# Fitting an antibody to the helices of a tautomerase

Charged and polar side chains on an exposed helix are already well served by water, so a binder that covers them must offer salt bridges and hydrogen bonds in return. That was the problem at this site on a tautomerase enzyme from Oxalobacteraceae, where two helical stretches and their neighboring loops mixed acidic, basic and nonpolar groups.

Target sequence: MPGIMLKISGRETHDQTVSFADELTSLACSVLNKEASQTMVIIQFVPHEQWFIGRRSLAELGKNSFRLEVTITDETNTKSQKAQFHRDAFELLSRMLGNVHPHSNVHIIDCRATAYGYGGITQEYRYQRAIYAEVKAVAERKVQS

Starting antibody Fv: VH: QVQLQESGAEVMKPGASVKISCKATGYTLTDYNLEWVKQRPGHGLEWIGEIFPFFGKIYYNEKFKGKATFTADTSSNTAYMQLSSLTSEDSAVYYCARYEFLVTYWGQGTTLTVSS VL: DIELTQSPATLSVTPGDSVSLSCRASQSVTASLHWYQQKSHESPRLLIKYVSNSASGIPSRFSGSGSGTDFTLSINSVETEDFGMYFCQQTRGTTYTFGGGTKLEIK

Folding the sequences together gives this model.
């Protein structure tokens, strides 16, 4: 269920976009234990001349940069998982871009389950629906025994 | 201009160790990951691993763990690869390379010959 | 490790011919597939990065295509300077690998 927004300095190419989306989805799966099929990734390229740090453009600084935002349902990941994701995401994007400015950043955004969702349904409703189905299945197994 | 200058050819005996250098000019070594690659005649290219000097992070190809050791000296802008317990299978040309999105730079290669 | 199989091993052509070199991965590398040229007694040179993106200064006669497990380097109207070795490389995940290479030689 994570929503991933990545801004990258540079010019867009379709095949590079595919690689970023794949690597970020894999990272969300391996570190945050998310499902690949339910991971949304949006990637935007921003020219170096339009990206400023300390009032200087990336073109002037001779640097690359990124801004990564990852939206998740609160209480579904531990602080250790989030800390690991910060390290691994910075490392991954630095390997892919090279020459990254140290201000390049990762934001993990914890959303309340009652305020976050997809397909018109909150994450809280999906959680309660799954719990109800499990309770019903257990009750049905006891009747059959 | 960006250049990667490797150390000169080496002739070594089996069981010895060798340290190959890769001096970067035209950029700061800590700004990019650096790759090490082996090429034996008739065997193509083998990735040995990568160092990311900014974090001191190192990735080794499992085949080369225990064989290769990467270090970097930021004051001299130079990366190093040490190969230990040399055998005839270590005879090869060794490259350092800087991979990035639009441009790739390779060192000129260091020929290592291991013979008794 | 992801194995890359290049074919053919050797390709003999006359200058002016158009050719295609194949690289097949043992599992999907998505678009993390790159092409290098190596002439005799030289270091490798990046031709194509991420399947189809030409490196700086690479002639337009070189192009790449493919996805997942099957990739192609195409050379339109081969020139005499193009003879040499061609390698594919994958960079998906933490362990990188190279193909065995295709030798492009004059017929």
């Amino acid at each position: 269920m994570p929503g991933i927004m990545l801004k990258i300095s540079g010019r867009e190419t379709h095949d590079q976009t595919v690689s970023f989306a794949d690597e970020l989805t894999s990272l969300a799966c391996s570190v945050l234990n998310k499902e690949a099929s339910q991971t949304m990734v949006i990637i935007q390229f921003v020219p170096h001349e339009q990206w400023f740090i300390g009032r200087r453009s990336l073109a002037e600084l001779g640097k690359n940069s990124f801004r990564l935002e990852v939206t998740i349902t609160d209480e579904t990941n531990t602080k250790s998982q989030k800390a690991q994701f910060h390290r691994d995401a910075f490392e991954l994007l630095s390997r892919m871009l090279g020459n990254v400015h140290p201000h390049s950043n990762v934001h993990i955004i914890d959303c309340r389950a009652t305020a976050y969702g997809y397909g018109g349904i909150t994450q809280e409703y999906r959680y309660q629906r799954a719990i109800y189905a499990e309770v019903k299945a257990v009750a049905e197994r006891k009747v059959q025994s | 201009q960006v250049q990667l200058q490797e150390s000169g050819a080496e002739v070594m005996k089996p069981g010895a160790s060798v340290k190959i250098s890769c001096k970067a000019t035209g950029y700061t070594l800590t700004d990019y990951n650096l790759e090490w690659v082996k090429q034996r005649p008739g065997h193509g290219l083998e990735w040995i691993g990568e160092i990311f000097p900014f974090f001191g992070k190192i990735y080794y190809n499992e085949k080369f763990k225990g064989k290769a050791t990467f270090t970097a000296d930021t004051s001299s802008n130079t990366a190093y690869m040490q190969l230990s317990s040399l055998t005839s299978e270590d005879s090869a040309v060794y490259y350092c390379a800087r991979y990035e999105f639009l441009v790739t730079y390779w060192g000129q290669g260091t020929t290592l010959t291991v013979s008794s | 490790d992801i194995e890359l199989t290049q074919s053919p091993a050797t390709l003999s052509v006359t200058p002016g011919d158009s050719v295609s070199l194949s690289c097949r991965a043992s599992q999907s590398v998505t678009a993390s597939l790159h092409w290098y040229q190596q002439k005799s007694h030289e270091s490798p040179r990046l031709l194509i990065k991420y399947v189809s993106n030409s490196a700086s200064g690479i002639p337009s006669r070189f192009s790449g295509s493919g996805s997942g497990t099957d990739f192609t380097l195409s050379i339109n109207s081969v020139e005499t300077e193009d003879f040499g070795m061609y390698f594919c490389q994958q960079t998906r995940g933490t362990t990188y690998t190279f193909g065995g290479g295709t030798k492009l030689e004059i017929k």

All structures and outcomes here were predicted, and none rested on a binding measurement. Antibody residues carry H: or L: for the heavy or light chain and are numbered sequentially along each chain; target residues have no prefix.

In the starting model, the light chain lay along the helix bearing D15, S19, D22 and E23. The heavy chain covered F90, E91, R95 and the loop through N99, and both chains met at R95. Each mutant was made from, and compared with, the best design so far, called the parent.

## 1. H:D31→N

Predicted affinity was lower with H:D31→N. In CDR-H1, the aspartate had formed a salt bridge with K63 and a backbone hydrogen bond with N99. Asparagine has nearly the same shape without the charge, so losing the attraction to K63 was a plausible cause, although the mutant could not be placed reliably enough to check. The parent was kept.

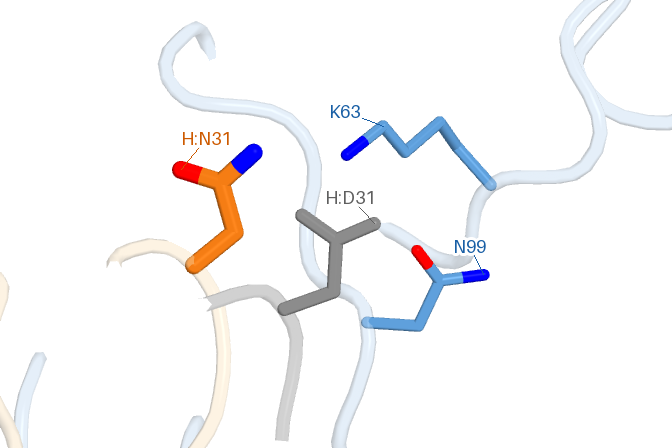
H:D31→N beside K63 and N99, with the old side chain in gray, the new one in orange and target residues in blue. These views use one predicted model apiece and draw its polar contacts as dashes; the text counts only contacts that most of the models share.

## 2. H:F101→G / L:S52→R

The pair H:F101→G / L:S52→R gave a better predicted binder and became the parent. In CDR-L2, serine's hydrogen bond to D15 gave way to an arginine that lay against D15 and formed a salt bridge with it, a natural match for an exposed carboxylate.

In CDR-H3, the phenylalanine had rested on Q16, whereas glycine only grazed the stretch from R95 to G98. Removing the ring may have let the loop settle differently, but neither replacement was tested alone, so the credit could not be assigned.

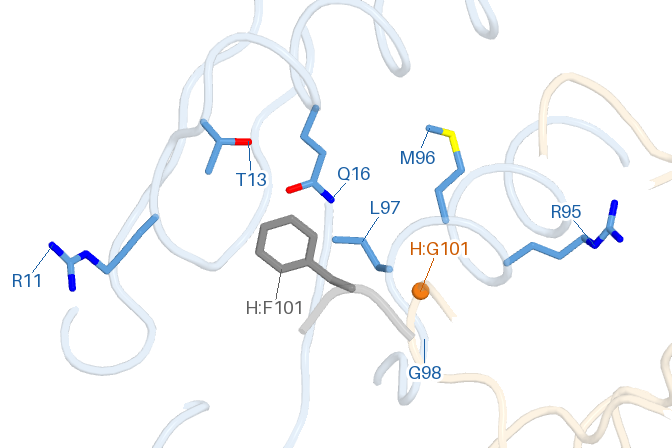
H:F101→G with R11, T13, Q16 and the stretch from R95 to G98.

## 3. H:Y59→F

H:Y59→F was computed to be unfavorable and was dropped. This CDR-H2 tyrosine had leaned on R95 while hydrogen bonding to E91. Phenylalanine preserved the contact with R95 but lost the bond, which suggested that the hydroxyl was useful beside the glutamate.

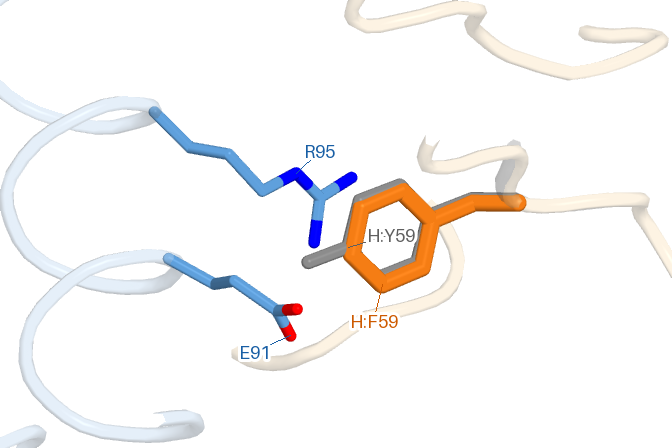
H:Y59→F beside E91 and R95.

## 4. H:K57→R / L:A31→I

With H:K57→R / L:A31→I, the antibody was far less likely to bind, by the model. The CDR-H2 lysine had lain against E91, and the CDR-L1 alanine against D15 and V18. No dependable arrangement emerged for the mutant. A branched isoleucine might have crowded the helix where a methyl group had fitted, but the bulkier head of arginine could also have contributed. Neither was kept.

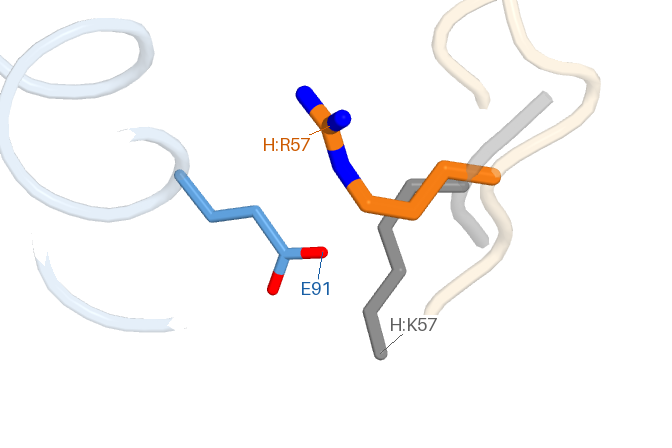
H:K57→R near E91, with the mutant laid onto the parent's pose.

## 5. L:A31→G

Predicted affinity was higher with L:A31→G, which was carried forward. Alanine's contacts with D15 and V18 disappeared, and the glycine backbone made a hydrogen bond to S19. Having no side chain probably allowed the main chain a better approach to the helix. The gain came even though H:Y59 lost its bond to E91 and L:R52 lost some packing against D15 while retaining its salt bridge.

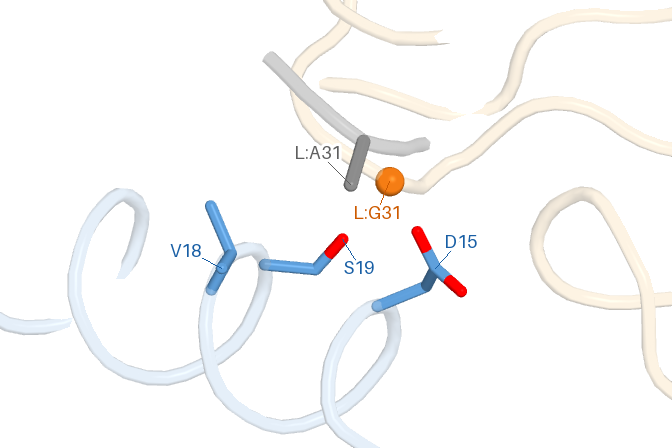
L:A31→G beside D15, V18 and S19.

## 6. H:D31→E / H:F55→Q

The mutant H:D31→E / H:F55→Q was a poorer predicted binder, so the parent stayed. By now H:D31 only brushed K63 and N99, and the longer glutamate did no more. In CDR-H2, phenylalanine had covered F90 and E91, while glutamine reached only F90.

Elsewhere, H:Y59 regained its bond to E91 and L:Y50 bonded to the M96 backbone, without rescuing the result. A polar amide may have been a weaker partner for the F90 ring, though its effect was not isolated.

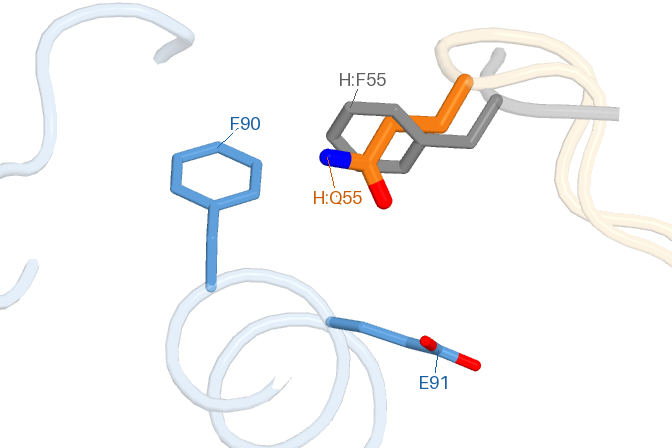
H:F55→Q next to F90 and E91.

## 7. H:D31→N / L:T91→S

Together, H:D31→N / L:T91→S were expected to hurt binding and were discarded. The asparagine engaged N99 more closely than the parent's aspartate had, through packing and hydrogen bonds. In CDR-L3, threonine and serine alike made only glancing contact with E23. These contacts did not explain the decline, although its direction agreed with the earlier asparagine mutant.

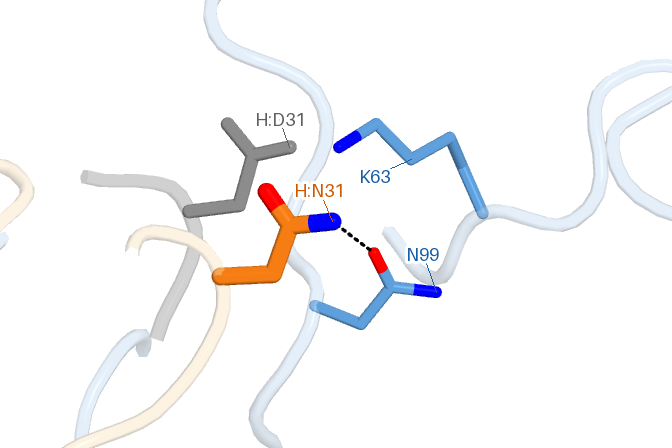
H:D31→N with K63 and N99.

## 8. L:G31→S / L:T91→S

L:G31→S / L:T91→S lowered predicted affinity, leaving the parent in place. L:S31 hydrogen bonded to D15 and touched D15 and V18, but glycine's backbone bond to S19 was gone. So were the backbone bond from L:S32 to S19 and the contact of L:V51 with D15. A side chain here seemed to disturb the loop's fit on the helix. L:S91 remained marginal to E23, yet a cost from that replacement could not be excluded.

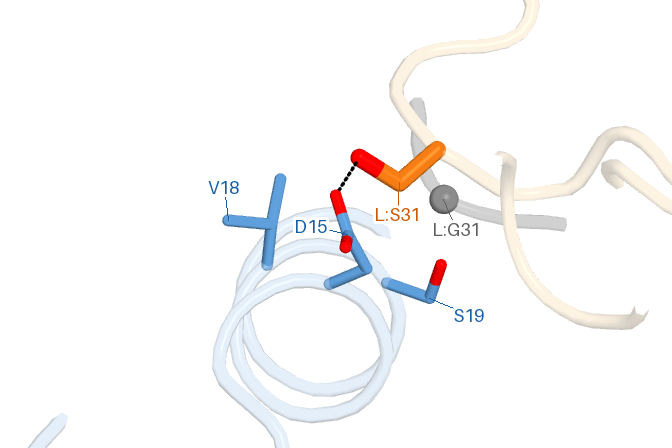
L:G31→S beside D15, V18 and S19.

## 9. L:T30→I / L:Y96→F

Predicted affinity was essentially unchanged by L:T30→I / L:Y96→F, and the parent was retained. In CDR-L1, isoleucine kept threonine's contact with D22 and extended to the nonpolar V18. In CDR-L3, phenylalanine lost tyrosine's hydrogen bond to R95 and most of its packing there.

CDR-H1 also rearranged its contacts, H:Y59 came off R95, and L:G31 lost its bond to S19. Gains and losses may simply have canceled.

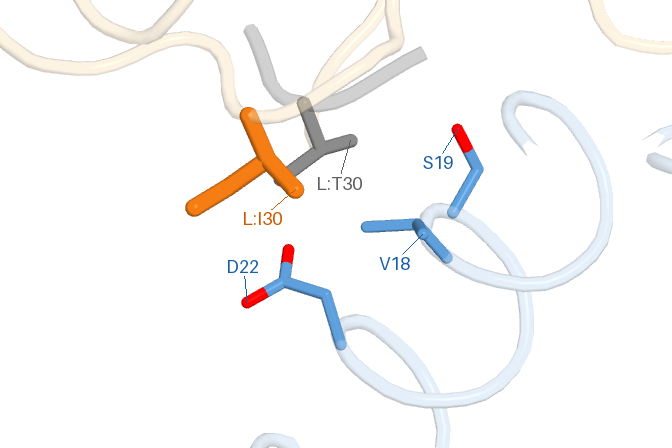
L:T30→I near V18, S19 and D22.

## 10. H:Y59→F / L:G31→E

H:Y59→F / L:G31→E was computed to be strongly unfavorable and was not adopted. The parent had used H:Y59 against R95 and the L:G31 backbone against S19, but the mutant's placement was too uncertain to read. The phenylalanine had already been unfavorable alone. Glutamate plausibly added to the damage by bringing bulk and negative charge to a helix that carried D15 and D22.

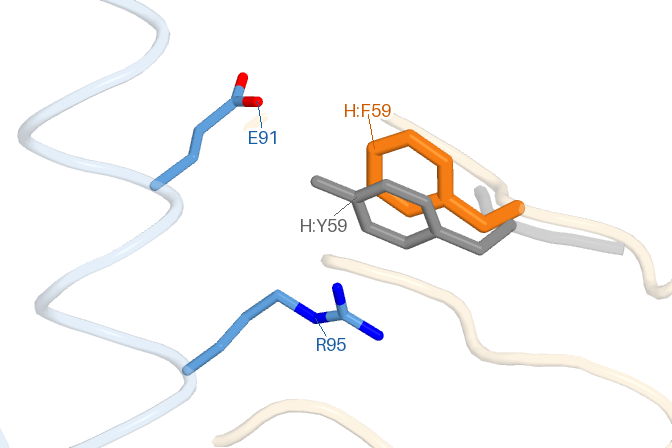
H:Y59→F near E91 and R95, with the mutant superposed on the parent's pose.

## 11. L:R52→K / L:N53→M

By the model, L:R52→K / L:N53→M made binding less likely, and the parent stood. Lysine preserved the salt bridge to D15, and methionine settled against T13, which asparagine had scarcely reached. Further contacts appeared with E91, M96 and N99, so the contacts offered no clear explanation. Arginine's broad guanidinium may have suited D15 better, or methionine may have been poorly suited to this polar edge.

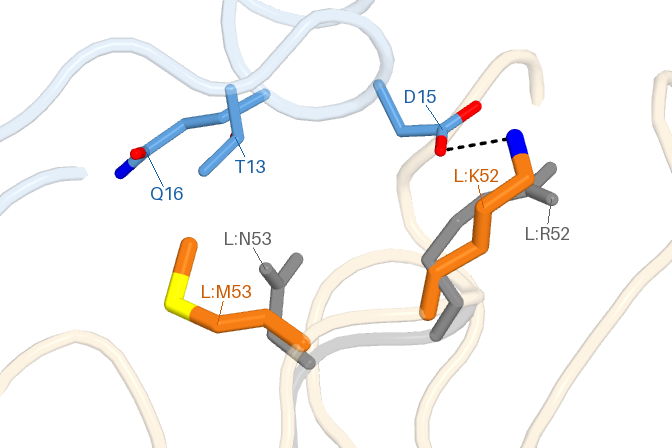
L:R52→K / L:N53→M with T13, D15 and Q16.

## 12. L:Y50→V

Predicted affinity was far lower after L:Y50→V, which was rejected. The CDR-L2 tyrosine had spread across D15, Q16 and S19, spanning a turn of the helix. With valine, the model found no trustworthy binding arrangement. The short, branched side chain presumably could not replace the reach and flat surface of the ring.

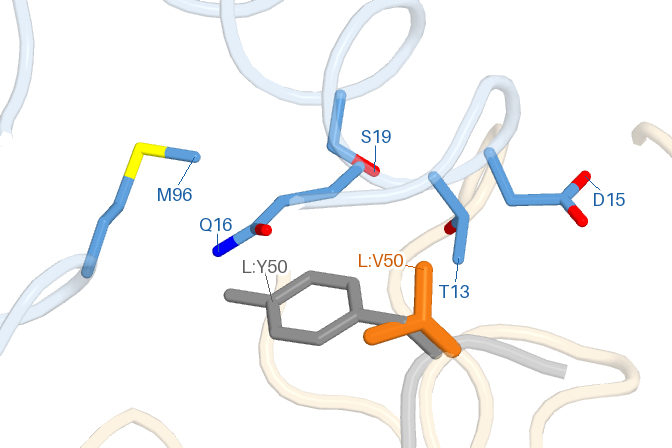
L:Y50→V among T13, D15, Q16, S19 and M96.

## 13. L:S32→D / L:V51→A

A much poorer predicted binder came from L:S32→D / L:V51→A, and neither replacement was kept. L:S32 had hydrogen bonded to S19 through both backbone and side chain, and L:V51 had rested on D15. The mutant lacked a reliable structure of the complex. Aspartate might have been repelled by the acidic helix, while alanine might have left a gap beside D15.

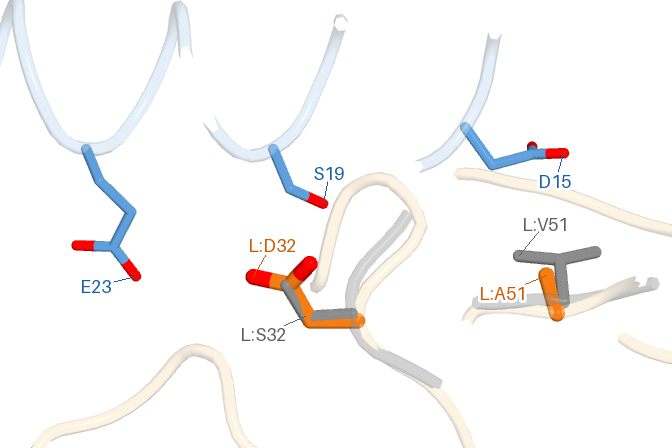
L:S32→D / L:V51→A near D15, S19 and E23, with the mutant laid onto the parent's pose.

## 14. L:R92→P

L:R92→P was expected to hurt binding and was set aside. The CDR-L3 arginine had formed a salt bridge with D22, whereas proline merely skimmed E23. L:G31 also lost its bond to S19, and heavy-chain contacts shifted around R95 and N99. The missing charge pair was the simplest explanation, although proline's constraint on the backbone could have mattered too.

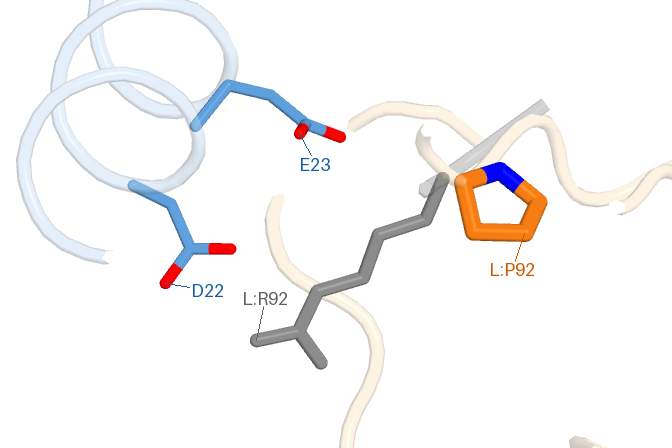
L:R92→P beside D22 and E23.

## 15. H:F52→N / H:L102→N

Predicted affinity was far higher with H:F52→N / H:L102→N, and this mutant became the parent. In CDR-H2, a phenylalanine lying against S94 became an asparagine that hydrogen bonded to E91. H:Y59 recovered its own bond to E91, giving the carboxylate polar partners in place of water. H:D31 gained a backbone bond to N99, and H:Y32 moved against G98 while losing its bond to N99.

In CDR-H3, neither H:L102 nor H:N102 made steady contact with the target. The E91 bonds were the more visible explanation, but an indirect effect on that loop could not be separated from them.

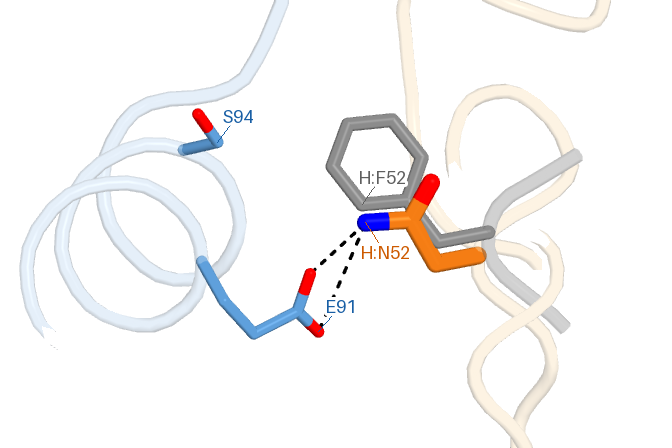
H:F52→N with E91 and S94.

## 16. H:Y32→L / H:F55→N

The combination H:Y32→L / H:F55→N was computed to be unfavorable, so the parent remained. Leucine touched G98 and N99 as the CDR-H1 tyrosine had. H:N55 exchanged phenylalanine's contact with F90 for a hydrogen bond to E91, and L:T30 gained one to S19. As with glutamine earlier, losing the ring beside F90 may have been costly, though both mutants included another replacement.

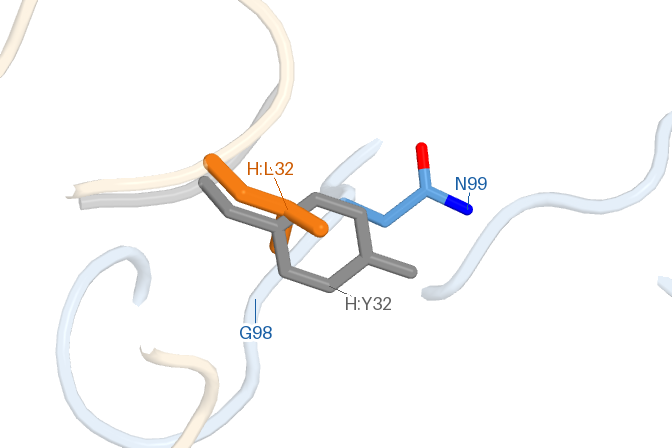
H:Y32→L beside G98 and N99.

## The resulting design and what the site favored

The best design was mutant 15, a far better predicted binder than the start, with a confidently modeled interface. It carried H:F52→N / H:F101→G / H:L102→N / L:A31→G / L:S52→R.

Final sequence: VH: QVQLQESGAEVMKPGASVKISCKATGYTLTDYNLEWVKQRPGHGLEWIGEINPFFGKIYYNEKFKGKATFTADTSSNTAYMQLSSLTSEDSAVYYCARYEGNVTYWGQGTTLTVSS VL: DIELTQSPATLSVTPGDSVSLSCRASQSVTGSLHWYQQKSHESPRLLIKYVRNSASGIPSRFSGSGSGTDFTLSINSVETEDFGMYFCQQTRGTTYTFGGGTKLEIK

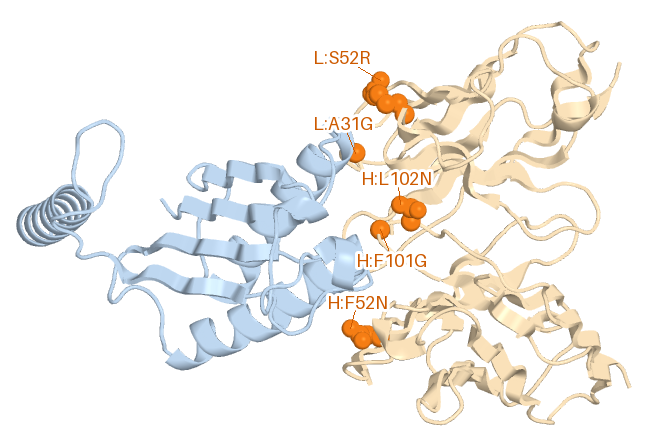
The whole final complex, with the target in pale blue, the antibody in pale orange and side chains that differ from the start as orange spheres.

Along the acidic helix, the predictions favored positive partners and a close backbone fit: L:R52 for D15, L:R92 for D22, and the small L:G31 and L:S32 bonding to S19. The broad ring of L:Y50 across D15, Q16 and S19 appeared especially important.

On the other helix, they favored hydrogen bond donors for E91, supplied by H:N52 and H:Y59, and probably an aromatic H:F55 against F90. R95 was held by the carboxylate of H:E50 and the rings of H:Y59, H:Y99 and L:Y96, while the H:G101 backbone bonded to those of R95 and M96. At the edge, H:D31 paired with K63 and bonded to the N99 backbone.

The predictions argued against a side chain in place of L:G31, shrinking L:Y50, or giving up the charges of H:D31 and L:R92. Less certainly, because those replacements came in pairs, they argued against acidic residues in CDR-L1. Extra contacts alone did not ensure higher predicted affinity; the favored design matched the target's charges and left its own backbone room to approach.